# Reshaping a minibinder against a Novosphingobium NlpC family hydrolase

A histidine on one of the target's strands marked this site, holding the backbone of the starting binder through hydrogen bonds. The target was a cell wall-associated NlpC family hydrolase from Novosphingobium, possibly a single domain of it, and the binder was a three-helix miniprotein of 63 residues. All structures and outcomes described here were computed, and none was measured in an experiment.

Target sequence: MTEVTMTGESLTGKNLAAAASRLAGTRFAPHGRDPATGLDCLGLLLAAMAACGERPALSAHYSVRRRGEADALATAMRLGLIDANGPVEPGDVLLVRCSPVHVHVLIALGGDRFVHAHAGLGKVVVGARDPDWPLLRHWRLSPSA

Starting binder: SKIVDLAYELLDEYDEFAEENKGKDVQEIHREFAKEVLAKSPNYKDFSEKELKEVLELVRGPN

Modelled complex:
Amino acid sequence: MTEVTMTGESLTGKNLAAAASRLAGTRFAPHGRDPATGLDCLGLLLAAMAACGERPALSAHYSVRRRGEADALATAMRLGLIDANGPVEPGDVLLVRCSPVHVHVLIALGGDRFVHAHAGLGKVVVGARDPDWPLLRHWRLSPSA
Amino acid sequence: SKIVDLAYELLDEYDEFAEENKGKDVQEIHREFAKEVLAKSPNYKDFSEKELKEVLELVRGPN
């Protein structure tokens, strides 16, 4: 995958959703940040944003703390995500609790479909939100200044 | 609970283990980590083997 498209997609919800959808099938790797070797849930979001011409700088500490809600919130704020209300829209980012010790990140595609990096299946998948995963946070890209 | 507390502690150990074993399939990493934890079961004096398996299921996660 090349980053050379200087006039490529802008970072919008629609474009983020499309970029994330194109990463379906990518290998999962713990702490993975590179689609060629594997992605975790944060890596998926970062790779999708990079495909839209945006590459937020994150410290190594943020990259290893995706398990906690506080770390996820801090990361979301650094990425320019803000709280959203109302119906889920394409490109929205959901934080869910998938177990007592894990949080997980889903990227909305619209129509109740989500992209996420699935450790159990070993790859990025598209699917419905699991009803056993309570919603913790609903985020959306902040408007451009 | 003691199960959740140990799971949180093992997540940090799991993260280090996964980094040392990057390149392996994630399922293989999980199995090898679980094998190491269970082999050390006498070191977890407050936990039965059944309880350690419950901890390991939490570390693995449903996703």

That histidine, target H102, bonded to the backbone of binder L58 and V59 in helix 3. Binder helix 1 ran from target P100 and V101 to P30 and H31, helix 2 met target F28, P30 and G120, and the binder's tail reached target C98, H104 and W133. Each round made changes to the current lead, beginning with this design.

## Round 1: Y8V, K24E, V26S and R60N

Predicted affinity was lower with Y8V, K24E, V26S and R60N, and the starting design stayed. Binder Y8 had hydrogen-bonded to the backbone of target P100, the K24 backbone had bonded to target R27, and V26 had rested on target F28 and P30. Serine would offer that nonpolar patch less than valine did, but the variant could not be placed reliably, leaving the cause uncertain.

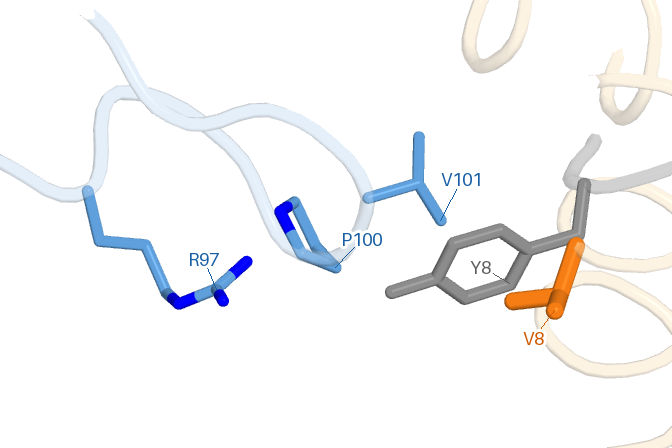
Binder Y8V is shown with the old side chain in gray, the new one in orange, and target R97, P100 and V101 in blue. In every panel, a dashed line is a polar contact in that particular model; the discussion ignores those that don't recur across predictions.

## Round 2: Y8H, D15H and P62Q

Y8H, D15H and P62Q came out far behind in the prediction and were dropped. Binder D15 had both hydrogen-bonded to and lain against target H31, while Y8 covered target V101 and P62 met target C98 and S99. No dependable arrangement emerged for the variant. A carboxylate readily accepts a hydrogen bond from histidine, so replacing D15 may have contributed.

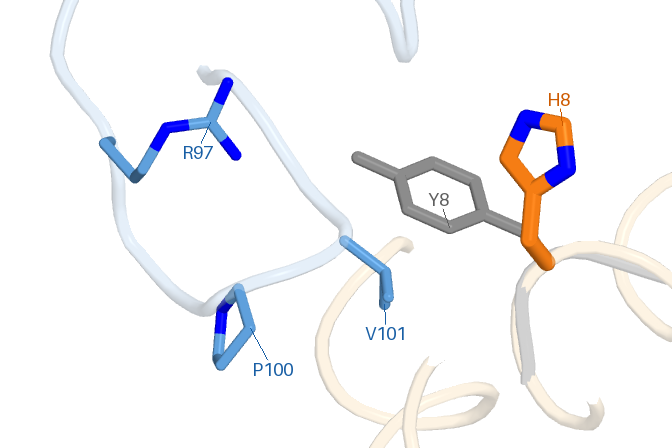
Binder Y8H, overlaid on the earlier design's pose, appears beside target R97, P100 and V101.

## Round 3: Y8F and N63Q

Y8F with N63Q left predicted affinity about the same, and neither was kept. Lacking a hydroxyl, binder F8 lost the bond to target P100 but still lay against V101. Binder Q63 gave up the contacts of N63 with target H104, W133, A119 and G120, and bonded through its backbone to target H118. Meanwhile, binder P62 gained a backbone bond to target G120. The lost contacts seemed dispensable or replaceable.

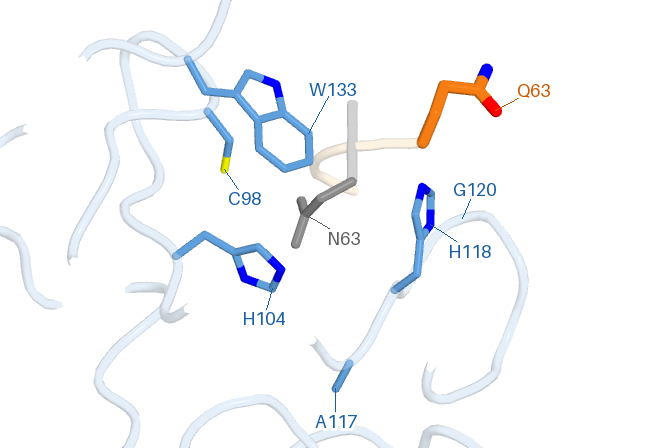
Binder N63Q is drawn among target C98, H104, H118, G120 and W133.

## Round 4: Y8F, D25P, Q27E and L58F

The combination of Y8F, D25P, Q27E and L58F was computed to be strongly unfavorable and was set aside. Binder Q27 had bonded to the backbone of target G120, and L58 had leaned on target P100. Glutamate lacks glutamine's hydrogen-bond donor, and phenylalanine needs more room than leucine. Since Y8F had been tolerated in round 3, the other changes were likelier causes, although the new contacts could not be established.

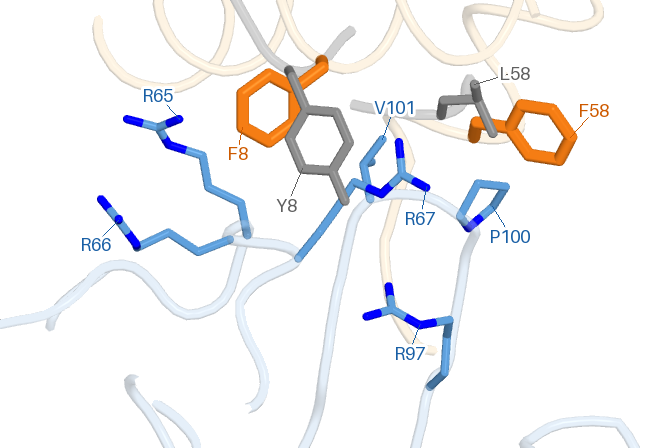
Binder Y8F and L58F appear with target R65, R66, R67, P100 and V101.

## Round 5: Y8H, K24D, V59H and P62I

With Y8H, K24D, V59H and P62I, predicted affinity was much lower, so the current lead stood. Binder K24 and V59 had used their backbones to bond to target R27 and H102, respectively. A new side chain can disturb such bonds by shifting the chain, but without a trustworthy model of the complex, that remained conjecture.

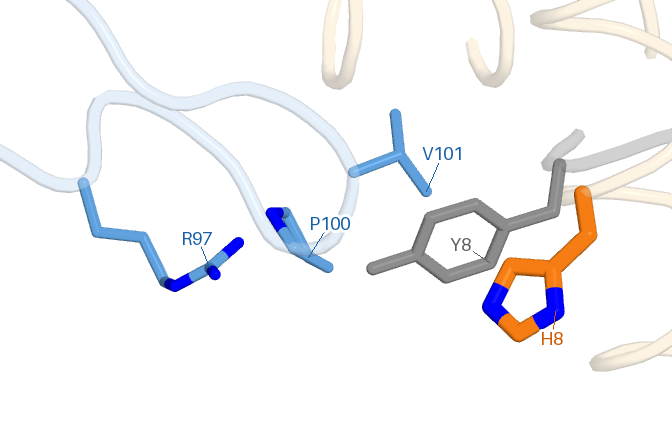
Binder Y8H is superimposed on the earlier pose near target R97, P100 and V101.

## Round 6: D12G and L58I

D12G and L58I came out behind in the prediction and were discarded. Binder I58 touched target V101, but lost leucine's contact with target P100 and the backbone bond to H102. Binder G12 lost a faint contact with target R65. The missing bond may have mattered, and both new residues also favor a helix less than those they replaced.

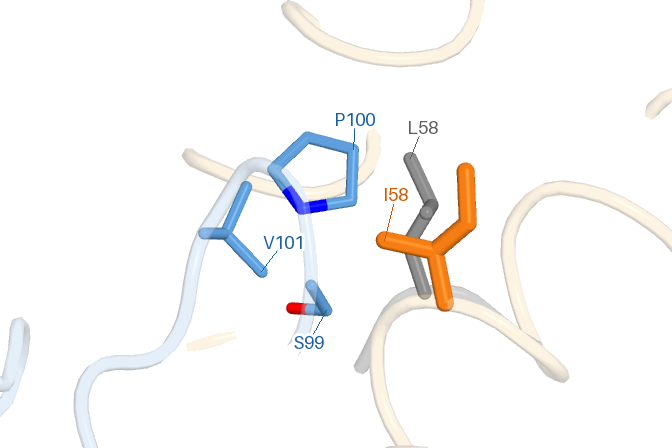
Binder L58I is shown beside target S99, P100 and V101.

## Round 7: Q27F and P62M

Predicted affinity was higher with Q27F and P62M, and this variant became the current lead. In helix 2, binder F27 traded a hydrogen bond to target G120 for packing against G120 and G122. Glycines leave their backbone exposed, offering a surface on which an aromatic ring can lie.

In the tail, binder M62 kept proline's contact with target C98, left S99, reached H104, H118 and W133, and formed a backbone bond with G120. Methionine's long, flexible side chain plausibly suited those target rings. Either change, or both, could have supplied the gain.

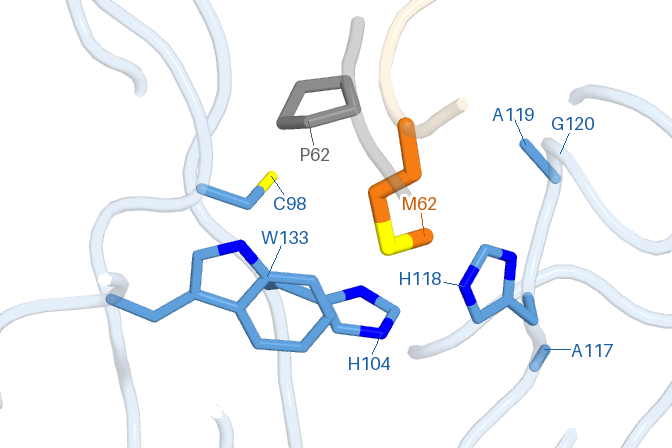
Binder P62M is drawn among target C98, H104, H118, G120 and W133.

## Round 8: Y8I, Y14M and N63D

Y8I, Y14M and N63D were computed to be unfavorable and went no further. Binder I8 met target R67 and V101 without bonding to P100, and M14 only grazed target P30, where tyrosine had packed. Binder position 63 remained peripheral. New contacts from binder L11 to target V101 and H102, and a salt bridge from binder D12 to target R66, apparently did not make up for the losses.

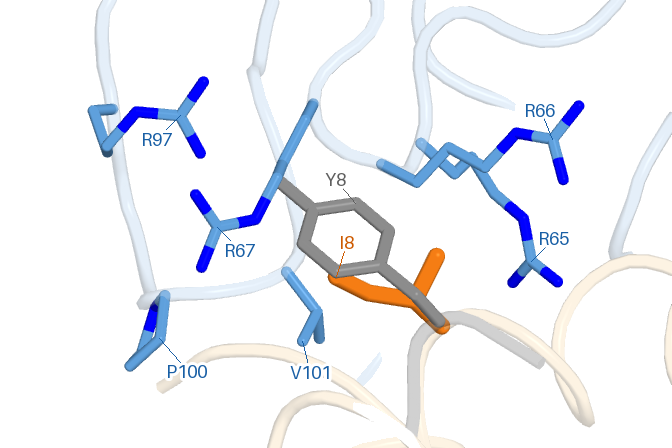
Binder Y8I appears with target R66, R67, P100 and V101.

## Round 9: E20K and R60A

E20K and R60A came out about level in the prediction, leaving the current lead in place. Binder position 20 had no stable contact in either form, and position 60 only brushed the target near H102 and A119. Binder Y14 lost its packing on target P30, as did binder M62 on target C98 and H104, which suggested that these contacts were not essential.

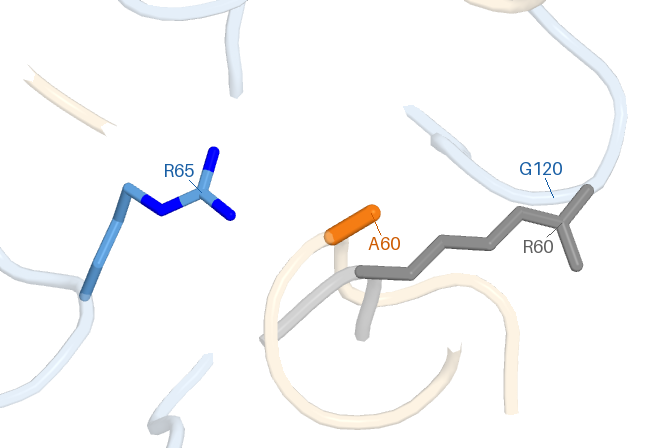
Binder R60A is shown with target R65 and G120.

## Round 10: D5S, L11I, V26F and G61F

Predicted affinity fell sharply with D5S, L11I, V26F and G61F, and none was retained. Binder V26 had fitted against target F28 and P30, while G61 lay at the edge of target H102. A large ring at either position might have crowded the interface, though the variant's placement was too uncertain to tell.

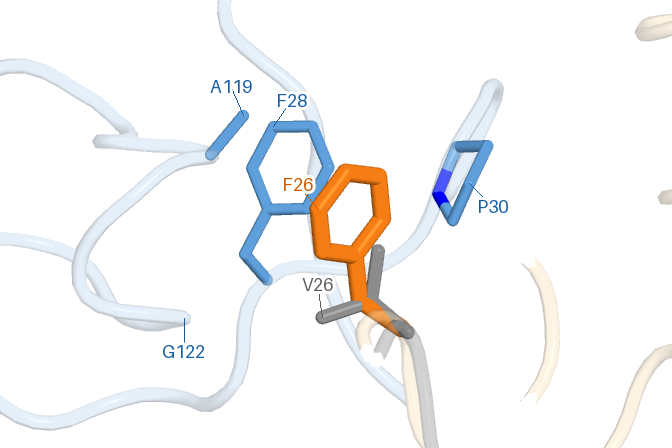
Binder V26F, laid onto the earlier pose, appears with target F28, P30, A119 and G122.

## Round 11: A34S, L38F, E57D and R60A

A34S, L38F, E57D and R60A came out ahead in the prediction, and all were carried forward. Binder positions 34, 38 and 57 made no lasting contact before or after, and position 60 stayed marginal. Elsewhere, binder D12 gained a salt bridge to target R66, while binder M62 lost its packing on target C98, H104 and H118.

These contacts did not clearly explain the gain. Because R60A had been part of a neutral pair in round 9, an indirect effect of the other changes on the helices was plausible.

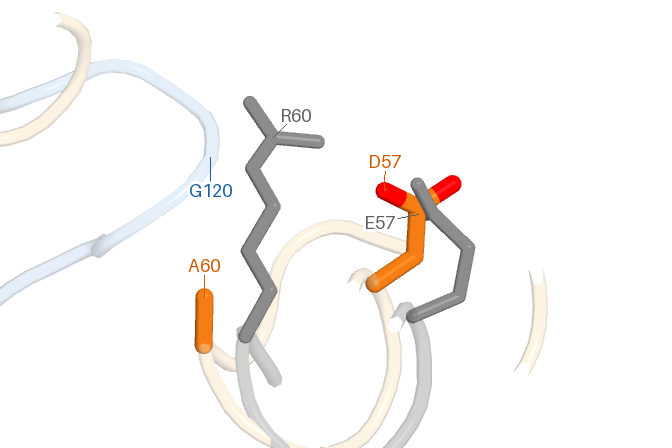
Binder R60A and E57D are drawn with target G120.

## Round 12: L11I, D15E and G61L

The prediction put L11I, D15E and G61L far behind the current lead, which was retained. Binder L11 had lain against target R66 and V101, and D15 had engaged target H31 and formed a salt bridge with R66. Glutamate keeps the charge but reaches farther, perhaps too far here, while leucine at binder position 61 could have restricted the tail. No reliable complex was available to separate these possibilities.

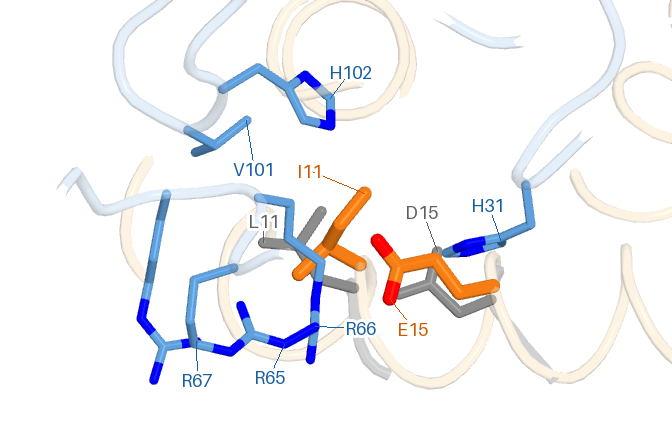
Binder D15E and L11I are overlaid on the earlier pose beside target H31, R66, V101 and H102.

## Round 13: Y8E, N43D and L56I

Y8E, N43D and L56I were computed to be favorable and joined the current lead. Binder E8 still lay against target V101 but made no bond to P100, and binder positions 43 and 56 stayed off the interface. Binder L11 and D12 lost their packing and salt bridge, respectively, with target R66.

Added negative charge may have suited the target's arginine run, R65 to R67, although E8 showed no salt bridge. The contacts alone did not account for the gain.

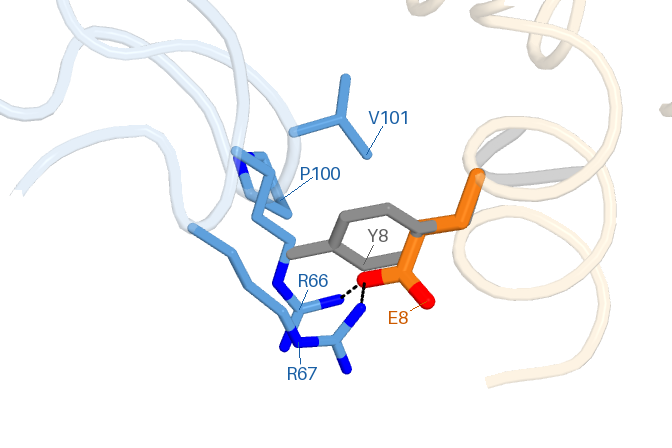
Binder Y8E is shown near target R66, R67, P100 and V101.

## Round 14: D12E and L58F

D12E and L58F gave much lower predicted affinity and were rejected. In the current lead, binder D12 paired with target R65, while L58 rested on target V101 and bonded through its backbone to H102. Both replacements were larger and might have upset that fit, but the variant's position on the target was unresolved.

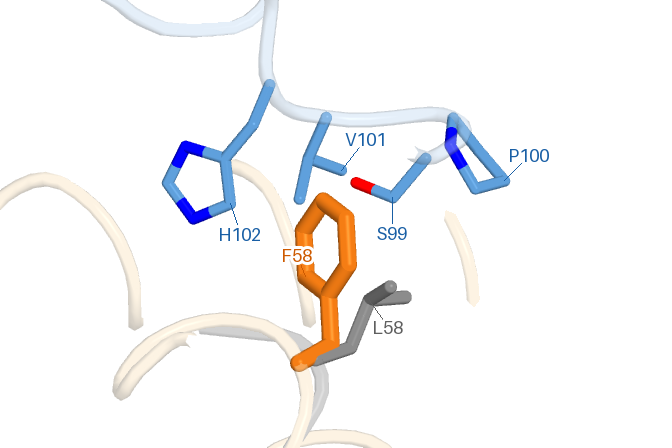
Binder L58F, superimposed on the earlier pose, is drawn with target S99, P100, V101 and H102.

## Round 15: A7N, I29F and A60D

Together, A7N, I29F and A60D were computed to be highly unfavorable, and the current lead held. Binder I29 had sat against target P30, while A7 skimmed target V101 and A60 skimmed target H102 and A119. Extra bulk or polar groups in these places could have been costly, though no convincing arrangement emerged to show it.

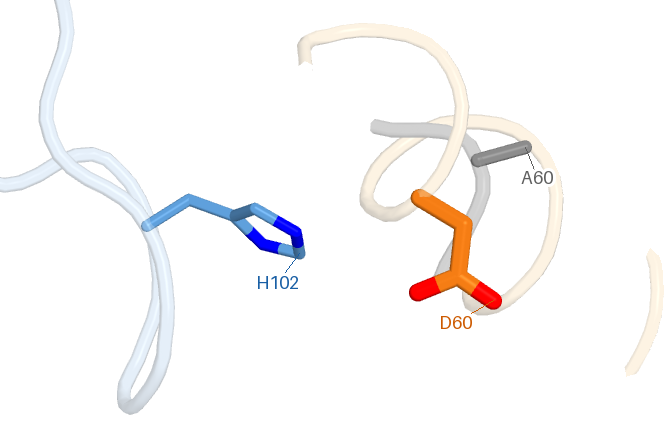
Binder A60D appears beside target H102.

## Round 16: D12E, E19Q, F27I and V59I

D12E, E19Q, F27I and V59I came out far behind in the prediction and were not adopted. Binder I27 lost the ring's packing on target G120 and G122. Binder E12 lost the salt bridge to target R65 and merely brushed R66, and binder L11 no longer packed against target V101. Binder I59 kept the backbone bond to target H102, and Q19 gained packing on target H31. The losses at positions 12 and 27 offered the likeliest explanation.

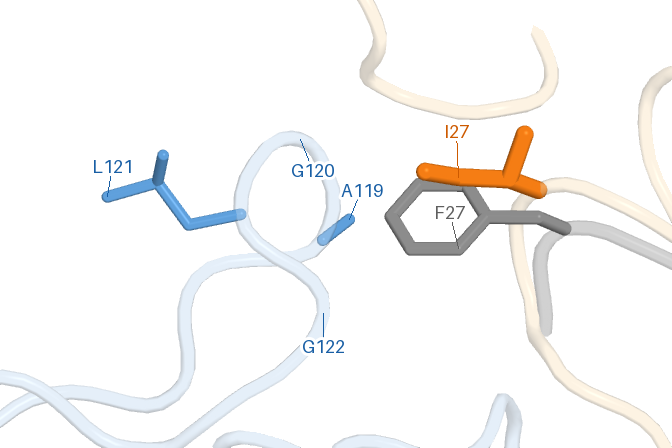
Binder F27I is shown with target A119, G120, L121 and G122.

## Round 17: D12Y, D15H, F27I and G61I

Predicted affinity was far lower with D12Y, D15H, F27I and G61I, so the current lead was unchanged. The variant removed the binder's acidic partners for target R65 and H31, along with the ring over target G120 and G122. It could not be positioned with confidence, and any of these losses, or the added bulk at binder position 61, might have contributed.

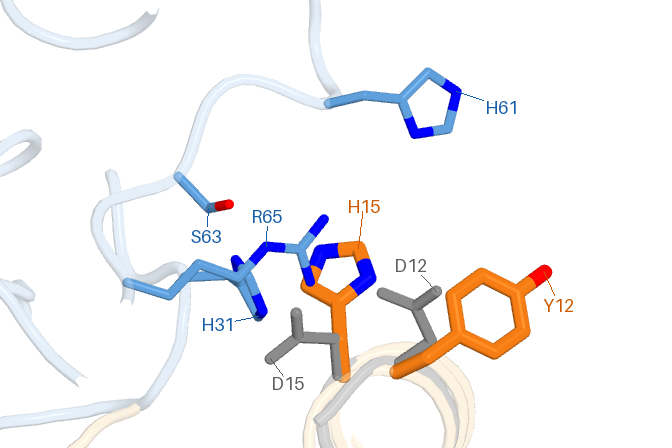
Binder D15H and D12Y are laid onto the earlier pose near target H31, H61, S63 and R65.

## What this target wants from a binder

The best design came from round 13 and finished far ahead of the start in the prediction. It carried Y8E, Q27F, A34S, L38F, N43D, L56I, E57D, R60A and P62M.

Final binder: SKIVDLAEELLDEYDEFAEENKGKDVFEIHREFSKEVFAKSPDYKDFSEKELKEVIDLVAGMN

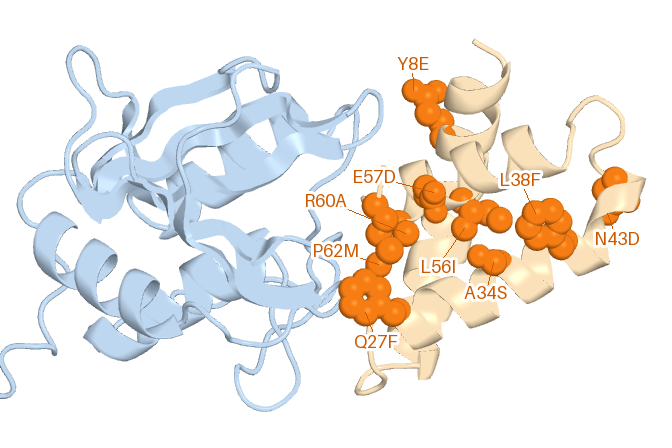
The final complex shows the target in pale blue and the binder in pale orange, with side chains that differ from the start as orange spheres.

The predictions favored compact nonpolar side chains over the target's proline-bearing loops: binder A18, V26 and I29 around target P30, and binder V4, L11 and L58 around target P100 and V101. Binder position 8 also covered V101 but did not need tyrosine's hydrogen bond. On the target's glycine-rich stretch, the favored pair was an aromatic F27 over G120 and G122 and a flexible M62 against A119 and G120.

For polar contacts, the predictions favored keeping short acids, with binder D12 facing target R65 and binder D15 facing target H31, and preserving the backbone bonds from binder L58 and V59 to target H102.

They disfavored variants that replaced either aspartate, swapped F27 for isoleucine, put phenylalanine at binder positions 26, 29 or 58, or gave G61 a bulky side chain. Every such change was made alongside others, so these preferences were inferred from combinations and remained predictions.